# Antibody mutations against an RmlC-like cupin

The target was an RmlC-like cupin from Annulohypoxylon.

Target sequence: MAAKQLMTPPDIPVNLVRAKAGETFMLGTVQIRVMEDGSNTHDRLGTAEFIVPPNTDGPPKHWHEMHDETFLVLSGRMRFFIKDGGIVDCTEGDYVTVPVRSVHTWGTLDEGCKFPNTFTPAYYINYFKLLSQLSEAGKPMDKEINAKAMTYFATIGVD

Starting antibody Fv, with its heavy chain (HC) and light chain (LC) each numbered sequentially: VH: EVQLVESGGGLVQPKGSLKLSCAASGFTFSKYNMNWVRQAPGKGLEWVARITKPRDEIATYYADSVKDRFTISRDDSQSMLYLQMNNLKTEDTAMYYCVRNGYPSSGFGYGGGGYYWGQGTLVTVSA VL: DIQMTQSTSSLSASLGDRVTISCRASQDVYNYLNWYQQKPDGTVKVLIYYASKLESGVPSRFSGSGSGTDYSLTISNLEQEDIATYFCQQLWGRSWTFGGGTKLEIK

All structures and mutation effects described here were predicted by computer, not measured.

## The heavy-chain loops and LC positions 92 to 94

The first variant put isoleucine in place of HC Glu57 and phenylalanine in place of HC Gly109, LC Trp92 and LC Arg94. Together, these mutations were a large setback for predicted binding. The original residues had supplied salt bridges to target Arg79, Asp110 and Glu111, a backbone hydrogen bond to target Asp57, and packing around target Pro53. The variant could not be placed reliably, so no single cause emerged.

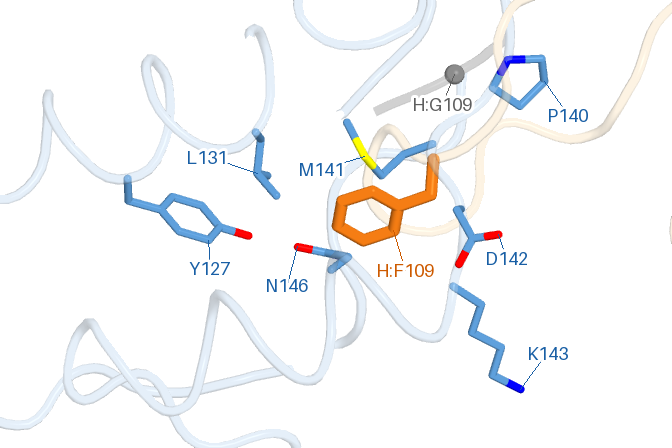
Phenylalanine in place of HC Gly109, overlaid on the earlier pose near target Leu131, Met141 and Asn146, with the old residue gray, the new orange and the target blue. Dashes in these pictures mark polar contacts in a single prediction; a bond that most other predictions lack is treated as absent in the text.

With alanine in place of HC Tyr103, serine in place of HC Gly107, methionine in place of LC Tyr30 and arginine in place of LC Tyr50, predicted affinity fell. HC Ala103 lost the tyrosine's contacts with target Lys139 and Pro140, and LC Met30 only grazed target Ile51. LC Arg50 still reached target Met26 and Gln31. The binder shifted, and a new backbone hydrogen bond from HC Ser107 to target Gly58 apparently did not compensate.

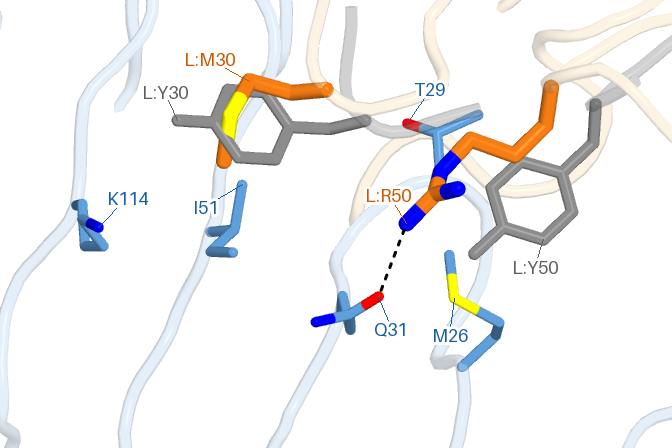
Arginine in place of LC Tyr50 and methionine in place of LC Tyr30, near target Met26, Gln31 and Ile51.

Glutamine in place of LC Gly93 left the modelled hold on the target looser than the starting design's. Both residues merely brushed the target's Asp110, so the contacts did not explain the loss. Glycine may have allowed a favorable shape in CDR-L3.

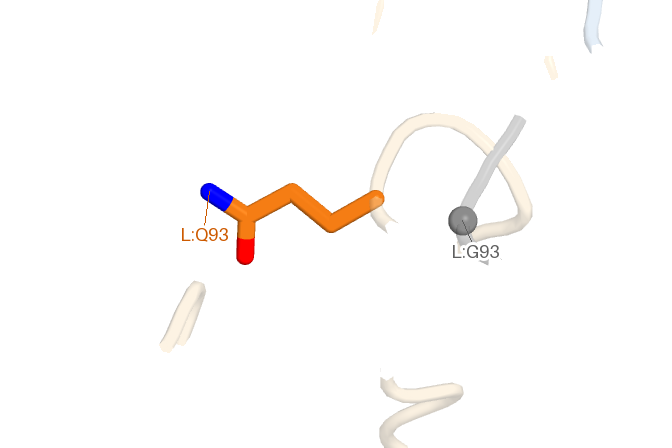
Glutamine in place of LC Gly93, with no target residue near enough to show.

The variant with histidine in place of HC Ser105, tyrosine in place of HC Phe108 and leucine in place of LC Lys53 was predicted to bind about as tightly as the starting design. HC His105 hydrogen-bonded to target Thr29, whereas the serine's partner had been target Asp57. HC Tyr108 lost backbone hydrogen bonds but kept a ring against target Leu27, Pro59, Phe128 and Leu131, and LC position 53 stayed peripheral. The starting design was retained.

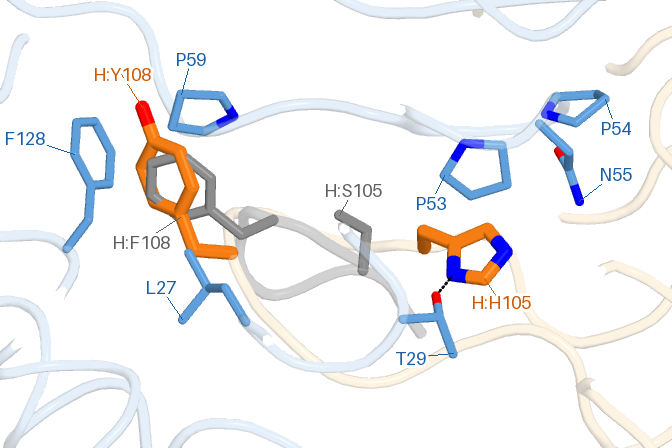
Tyrosine in place of HC Phe108 and histidine in place of HC Ser105, near target Leu27, Thr29, Pro59 and Phe128.

## CDR-L1 and its surroundings

Introduced alone, glutamate in place of LC Tyr30 was an improvement for predicted binding. Like the tyrosine, it lay against target Ile51 and made a backbone hydrogen bond to target Gln31, but it also formed salt bridges with target Lys20 and Lys114. The pose shifted, and LC Asp28 paired with that same Lys20. Matching the lysines with negative charge probably explained the gain. This became the best design so far.

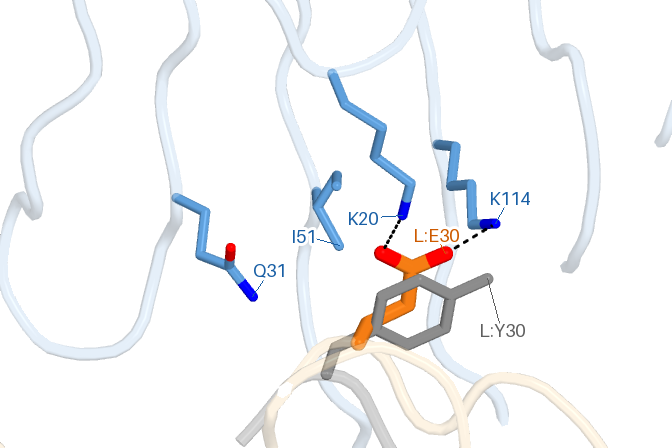
Glutamate in place of LC Tyr30, near target Lys20, Gln31, Ile51 and Lys114.

With arginine in place of both HC Ser105 and HC Gly112, isoleucine in place of HC Phe108 and glutamate in place of LC Tyr32, computed affinity fell sharply. LC Tyr32 had hydrogen-bonded to target Gln31 and the backbone of target Thr29 and Ile51, while HC Phe108 had by now come to rest on target Pro60. No dependable pose emerged. Long arginines replacing small residues may also have crowded CDR-H3.

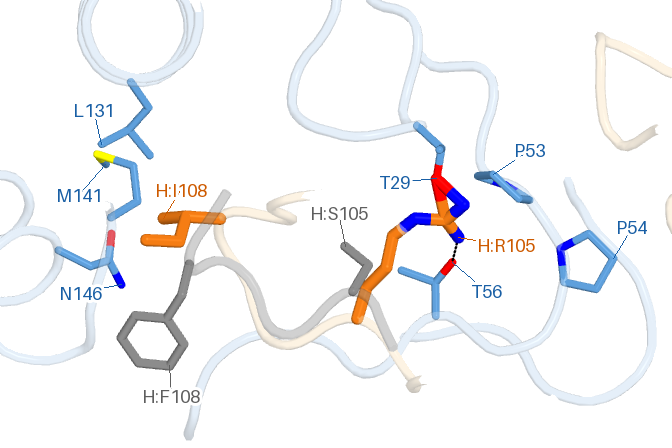
Isoleucine in place of HC Phe108 and arginine in place of HC Ser105, near target Thr29, Pro53, Leu131 and Met141.

Glycine in place of HC Asp56, tyrosine in place of LC Glu30, phenylalanine in place of LC Tyr32 and serine in place of LC Lys53 left the predicted hold much looser. The reversion at LC position 30 removed its salt bridges. LC Phe32 still lay on target Pro53 but, lacking a hydroxyl, lost the tyrosine's hydrogen bonds. These losses seemed likelier causes than the glycine and serine, which made only glancing contact.

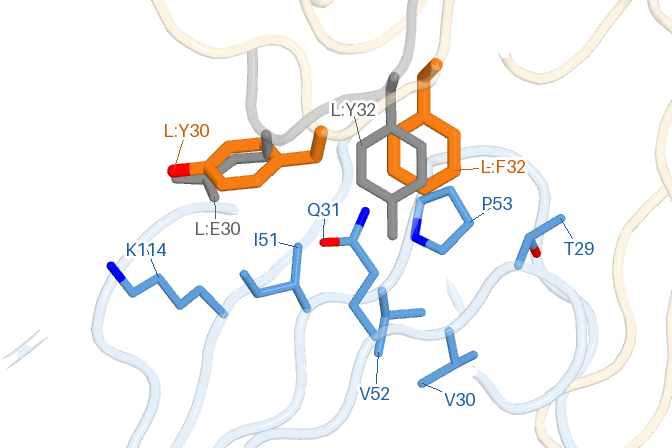
Phenylalanine in place of LC Tyr32 and tyrosine in place of LC Glu30, near target Thr29, Gln31, Pro53 and Lys114.

## CDR-H3 and the target's acidic residues

The variant with proline in place of HC Gly109 was expected to bind about as tightly as the best design so far. Proline packed against target Leu131 and Met141, where glycine had offered little. Its neighbor HC Tyr110, however, lost contact with target Pro140 and a backbone hydrogen bond to target Gly28, perhaps cancelling the benefit. The mutation was not kept at this stage.

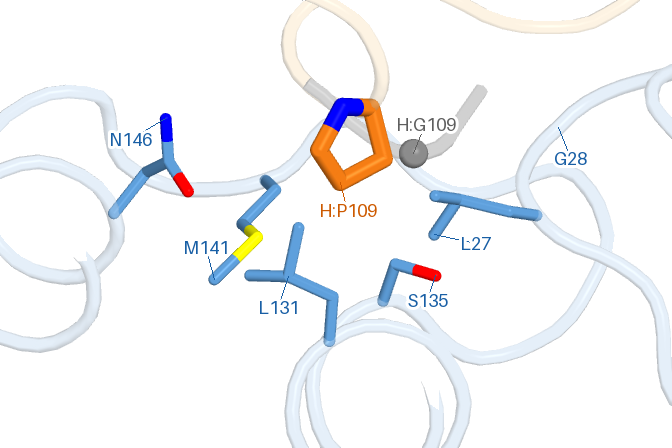
Proline in place of HC Gly109, near target Gly28, Leu131 and Met141.

Introduced by itself, glutamate in place of LC Arg94 was a major setback for modelled binding. The arginine had formed a salt bridge with target Asp110, whereas glutamate brought negative charge close to both Asp110 and Glu111 of the target. Attraction had most likely turned into repulsion.

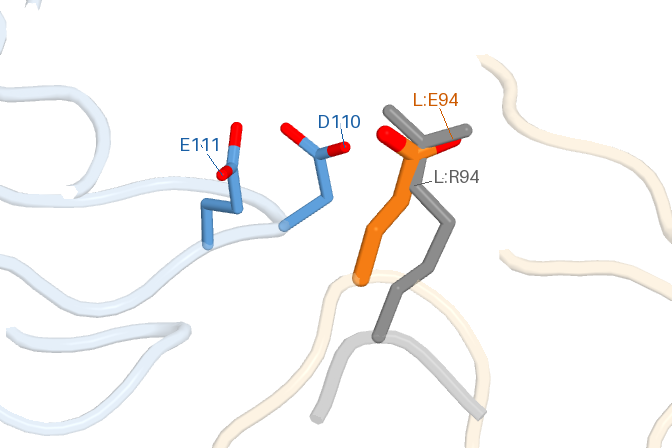
Glutamate in place of LC Arg94, near target Asp110 and Glu111.

With glutamate in place of HC Asp56, phenylalanine in place of HC Ser105, alanine in place of HC Ser106 and glutamine in place of LC Tyr32, predicted affinity dropped steeply. HC Glu56 reached target Phe81 and Ile87, but the new CDR-H3 residues scarcely engaged anything. LC Gln32, though polar, reproduced none of the tyrosine's hydrogen bonds, and LC Glu30 lost its backbone bond to target Gln31. Disruption of CDR-L1 was a plausible cause.

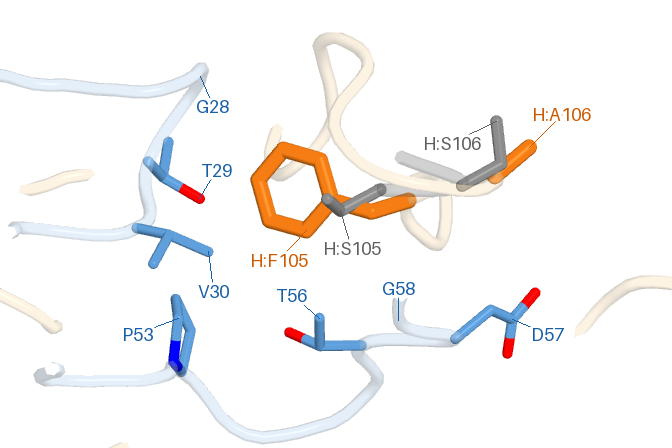
Phenylalanine in place of HC Ser105 and alanine in place of HC Ser106, near target Gly28, Asp57 and Gly58.

Alanine in place of HC Asp56, tyrosine in place of HC Phe108, isoleucine in place of LC Tyr32 and arginine in place of LC Tyr50 left the computed hold far looser. HC Ala56 made little contact, HC Tyr108 settled into the hydrophobic patch around target Leu27 and Trp106, and LC Arg50 traded target Gln31 for Thr29. LC Ile32 kept only the contact with target Pro53, again suggesting that the tyrosine's hydrogen bonds were hard to replace.

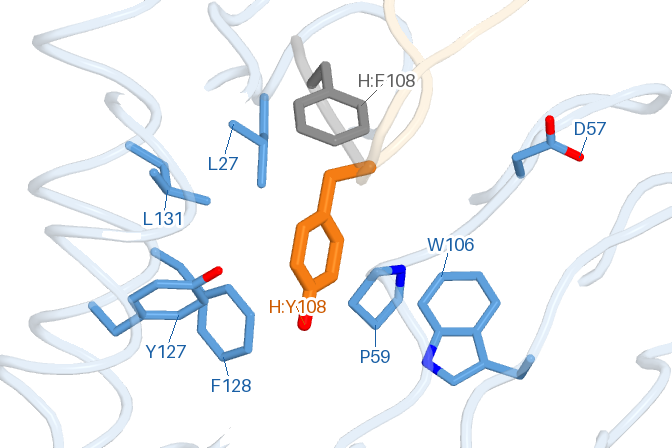
Tyrosine in place of HC Phe108, near target Leu27, Pro59, Trp106 and Phe128, with the old binder overlaid on the new pose.

The variant with glycine in place of HC Ser106, proline in place of HC Gly109 and phenylalanine in place of HC Tyr110 was predicted to bind more tightly than the best design so far. HC Pro109 packed against target Leu27, Leu131 and Asn146 and took over the backbone hydrogen bond to target Gly28. HC Phe110 lay along target Met141 to Lys143, away from the tyrosine's site at Lys139 and Pro140. HC position 106 still made little contact, but HC Phe108 gained target Val30, Ile32 and Phe50. Since proline alone had been neutral, the gain probably needed at least one of its companions. All three were carried forward.

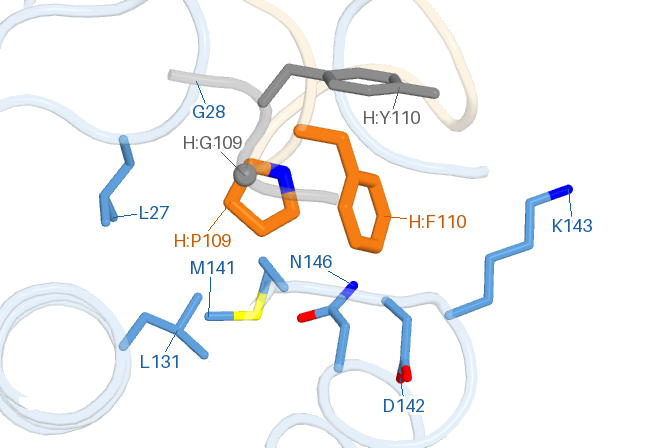
Phenylalanine in place of HC Tyr110 and proline in place of HC Gly109, near target Leu27, Leu131, Met141 and Asn146.

## CDR-H2 and the light-chain loops

Introduced together, asparagine in place of HC Thr52, lysine in place of HC Glu57 and glutamate in place of LC Tyr32 were a large setback for predicted binding. The charge reversal at HC position 57 removed a salt bridge with target Arg79, and LC Glu32 lost the tyrosine's hydrogen bonds. Either could have been costly, and HC Asn52 added only faint contact.

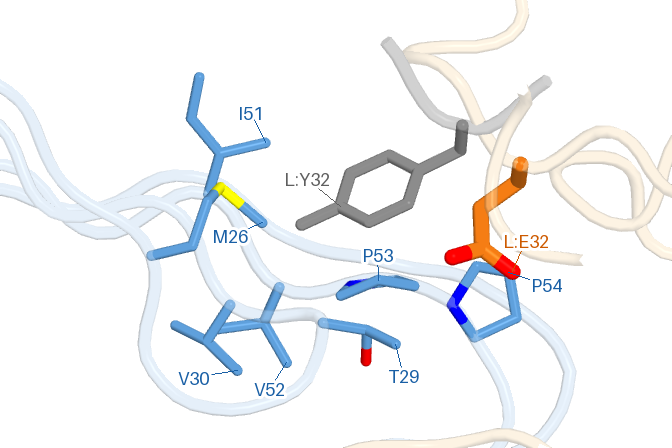
Glutamate in place of LC Tyr32, near target Thr29, Ile51 and Pro53.

With lysine in place of HC Pro54, tyrosine in place of HC Asp56, aspartate in place of LC Tyr50 and lysine in place of LC Arg94, modelled affinity rose. HC Tyr56 packed against target Phe81 and removed a negative charge from beside target Asp57, a plausible source of the gain. LC Lys94 kept a positive charge by target Asp110 and Glu111, though without the arginine's salt bridges. LC Asp50 still touched target Met26, and HC position 54 remained out of contact. No mutation could be credited individually, and all four entered the best design so far.

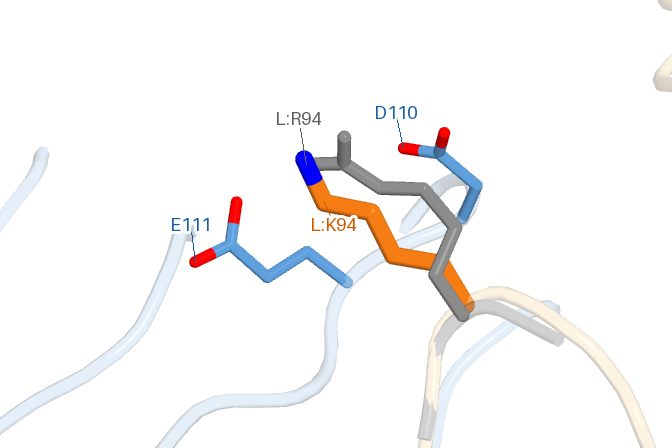
Lysine in place of LC Arg94, near target Asp110 and Glu111.

Glycine in place of LC Glu30, serine in place of LC Asn31, glutamate in place of LC Lys53 and histidine in place of LC Lys94 left the predicted hold much looser. No trustworthy pose was found. Positions 31 and 53 had been marginal, so the likelier causes were losing the salt bridge to target Lys114 and the positive charge beside target Asp110 and Glu111.

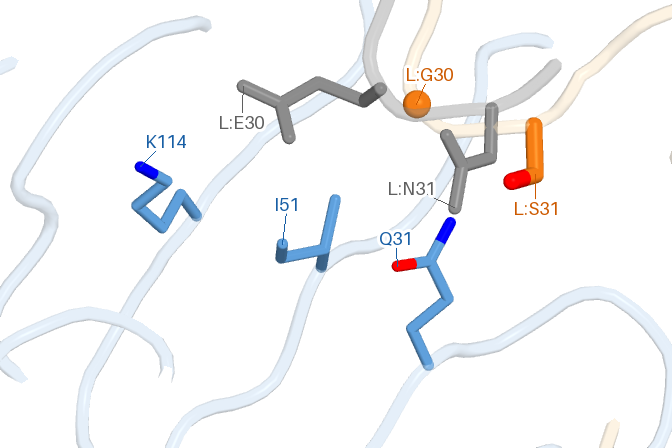
Glycine in place of LC Glu30 and serine in place of LC Asn31, near target Gln31, Ile51 and Lys114.

## HC position 108

The variant with lysine in place of HC Phe108 was predicted to bind far less tightly than the best design so far. The ring had nestled among target Leu27, Val30, Gly58, Pro59 and Trp106. Lysine made no lasting contact, the binder shifted, and HC Gly107 lost its backbone hydrogen bond to target Thr29. This largely nonpolar site probably could not accommodate a charge.

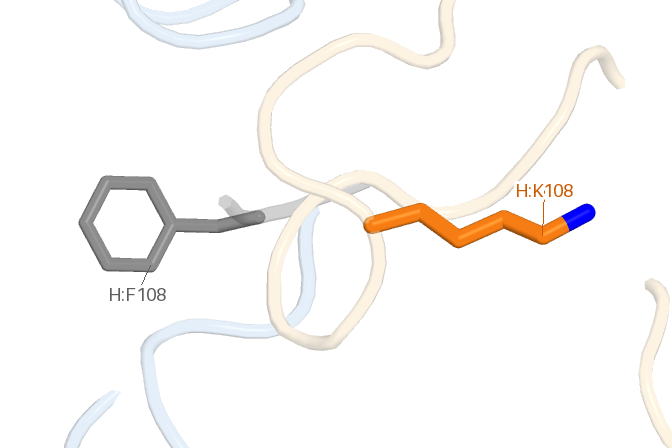
Lysine in place of HC Phe108, with the old binder overlaid on the new pose and no target residue near enough to show.

Introduced together, arginine in place of HC Tyr56, glutamate in place of HC Phe108 and arginine in place of LC Lys53 were a setback for computed binding. HC Glu108 left the hydrophobic site and only skimmed target Lys143, suggesting that negative charge did not suit that site either. HC Arg56 also gave up the packing on target Phe81, while LC position 53 stayed marginal.

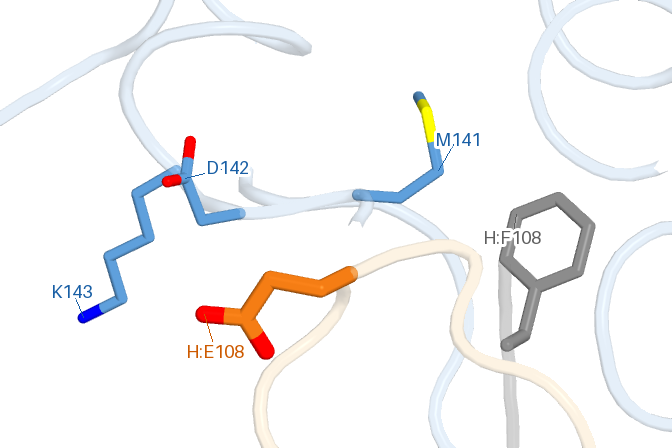
Glutamate in place of HC Phe108, near target Met141, Asp142 and Lys143, with the old binder overlaid on the new pose.

## What this target wants from a binder

The best design overall carried HC Lys54, Tyr56, Gly106, Pro109 and Phe110, with LC Glu30, Asp50 and Lys94. Its interface was modelled with confidence, and it was predicted to bind far better than the starting design.

Its sequence: VH: EVQLVESGGGLVQPKGSLKLSCAASGFTFSKYNMNWVRQAPGKGLEWVARITKKRYEIATYYADSVKDRFTISRDDSQSMLYLQMNNLKTEDTAMYYCVRNGYPSGGFPFGGGGYYWGQGTLVTVSA VL: DIQMTQSTSSLSASLGDRVTISCRASQDVENYLNWYQQKPDGTVKVLIYDASKLESGVPSRFSGSGSGTDYSLTISNLEQEDIATYFCQQLWGKSWTFGGGTKLEIK

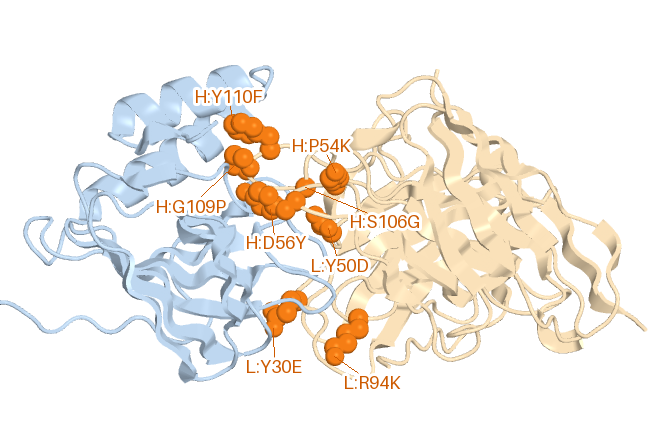
The whole final complex, with the target pale blue, the binder pale orange and the side chains that differ from the start as orange spheres.

The predictions favored an aromatic ring at HC position 108 for the hydrophobic site around target Leu27, Pro59 and Trp106. Beside it, HC Gly106, Pro109 and Phe110 worked as a set, with the last two covering target Leu131 and Asn146. They also favored tyrosine at LC position 32, hydrogen-bonding around target Thr29 and Gln31, although it was never mutated alone. HC Tyr56 on target Phe81 and LC Trp92 on target Ile51 and Pro53 added packing.

Among charges, the predictions favored glutamate at LC position 30, facing target Lys114, and arginine or lysine at LC position 94, facing target Asp110 and Glu111. HC Lys53 and Arg55, never varied, paired with target Asp57. The predictions argued against a charge at HC position 108, an acid at LC position 94, glutamine at LC position 93, and combinations that removed LC Tyr32 or HC Glu57.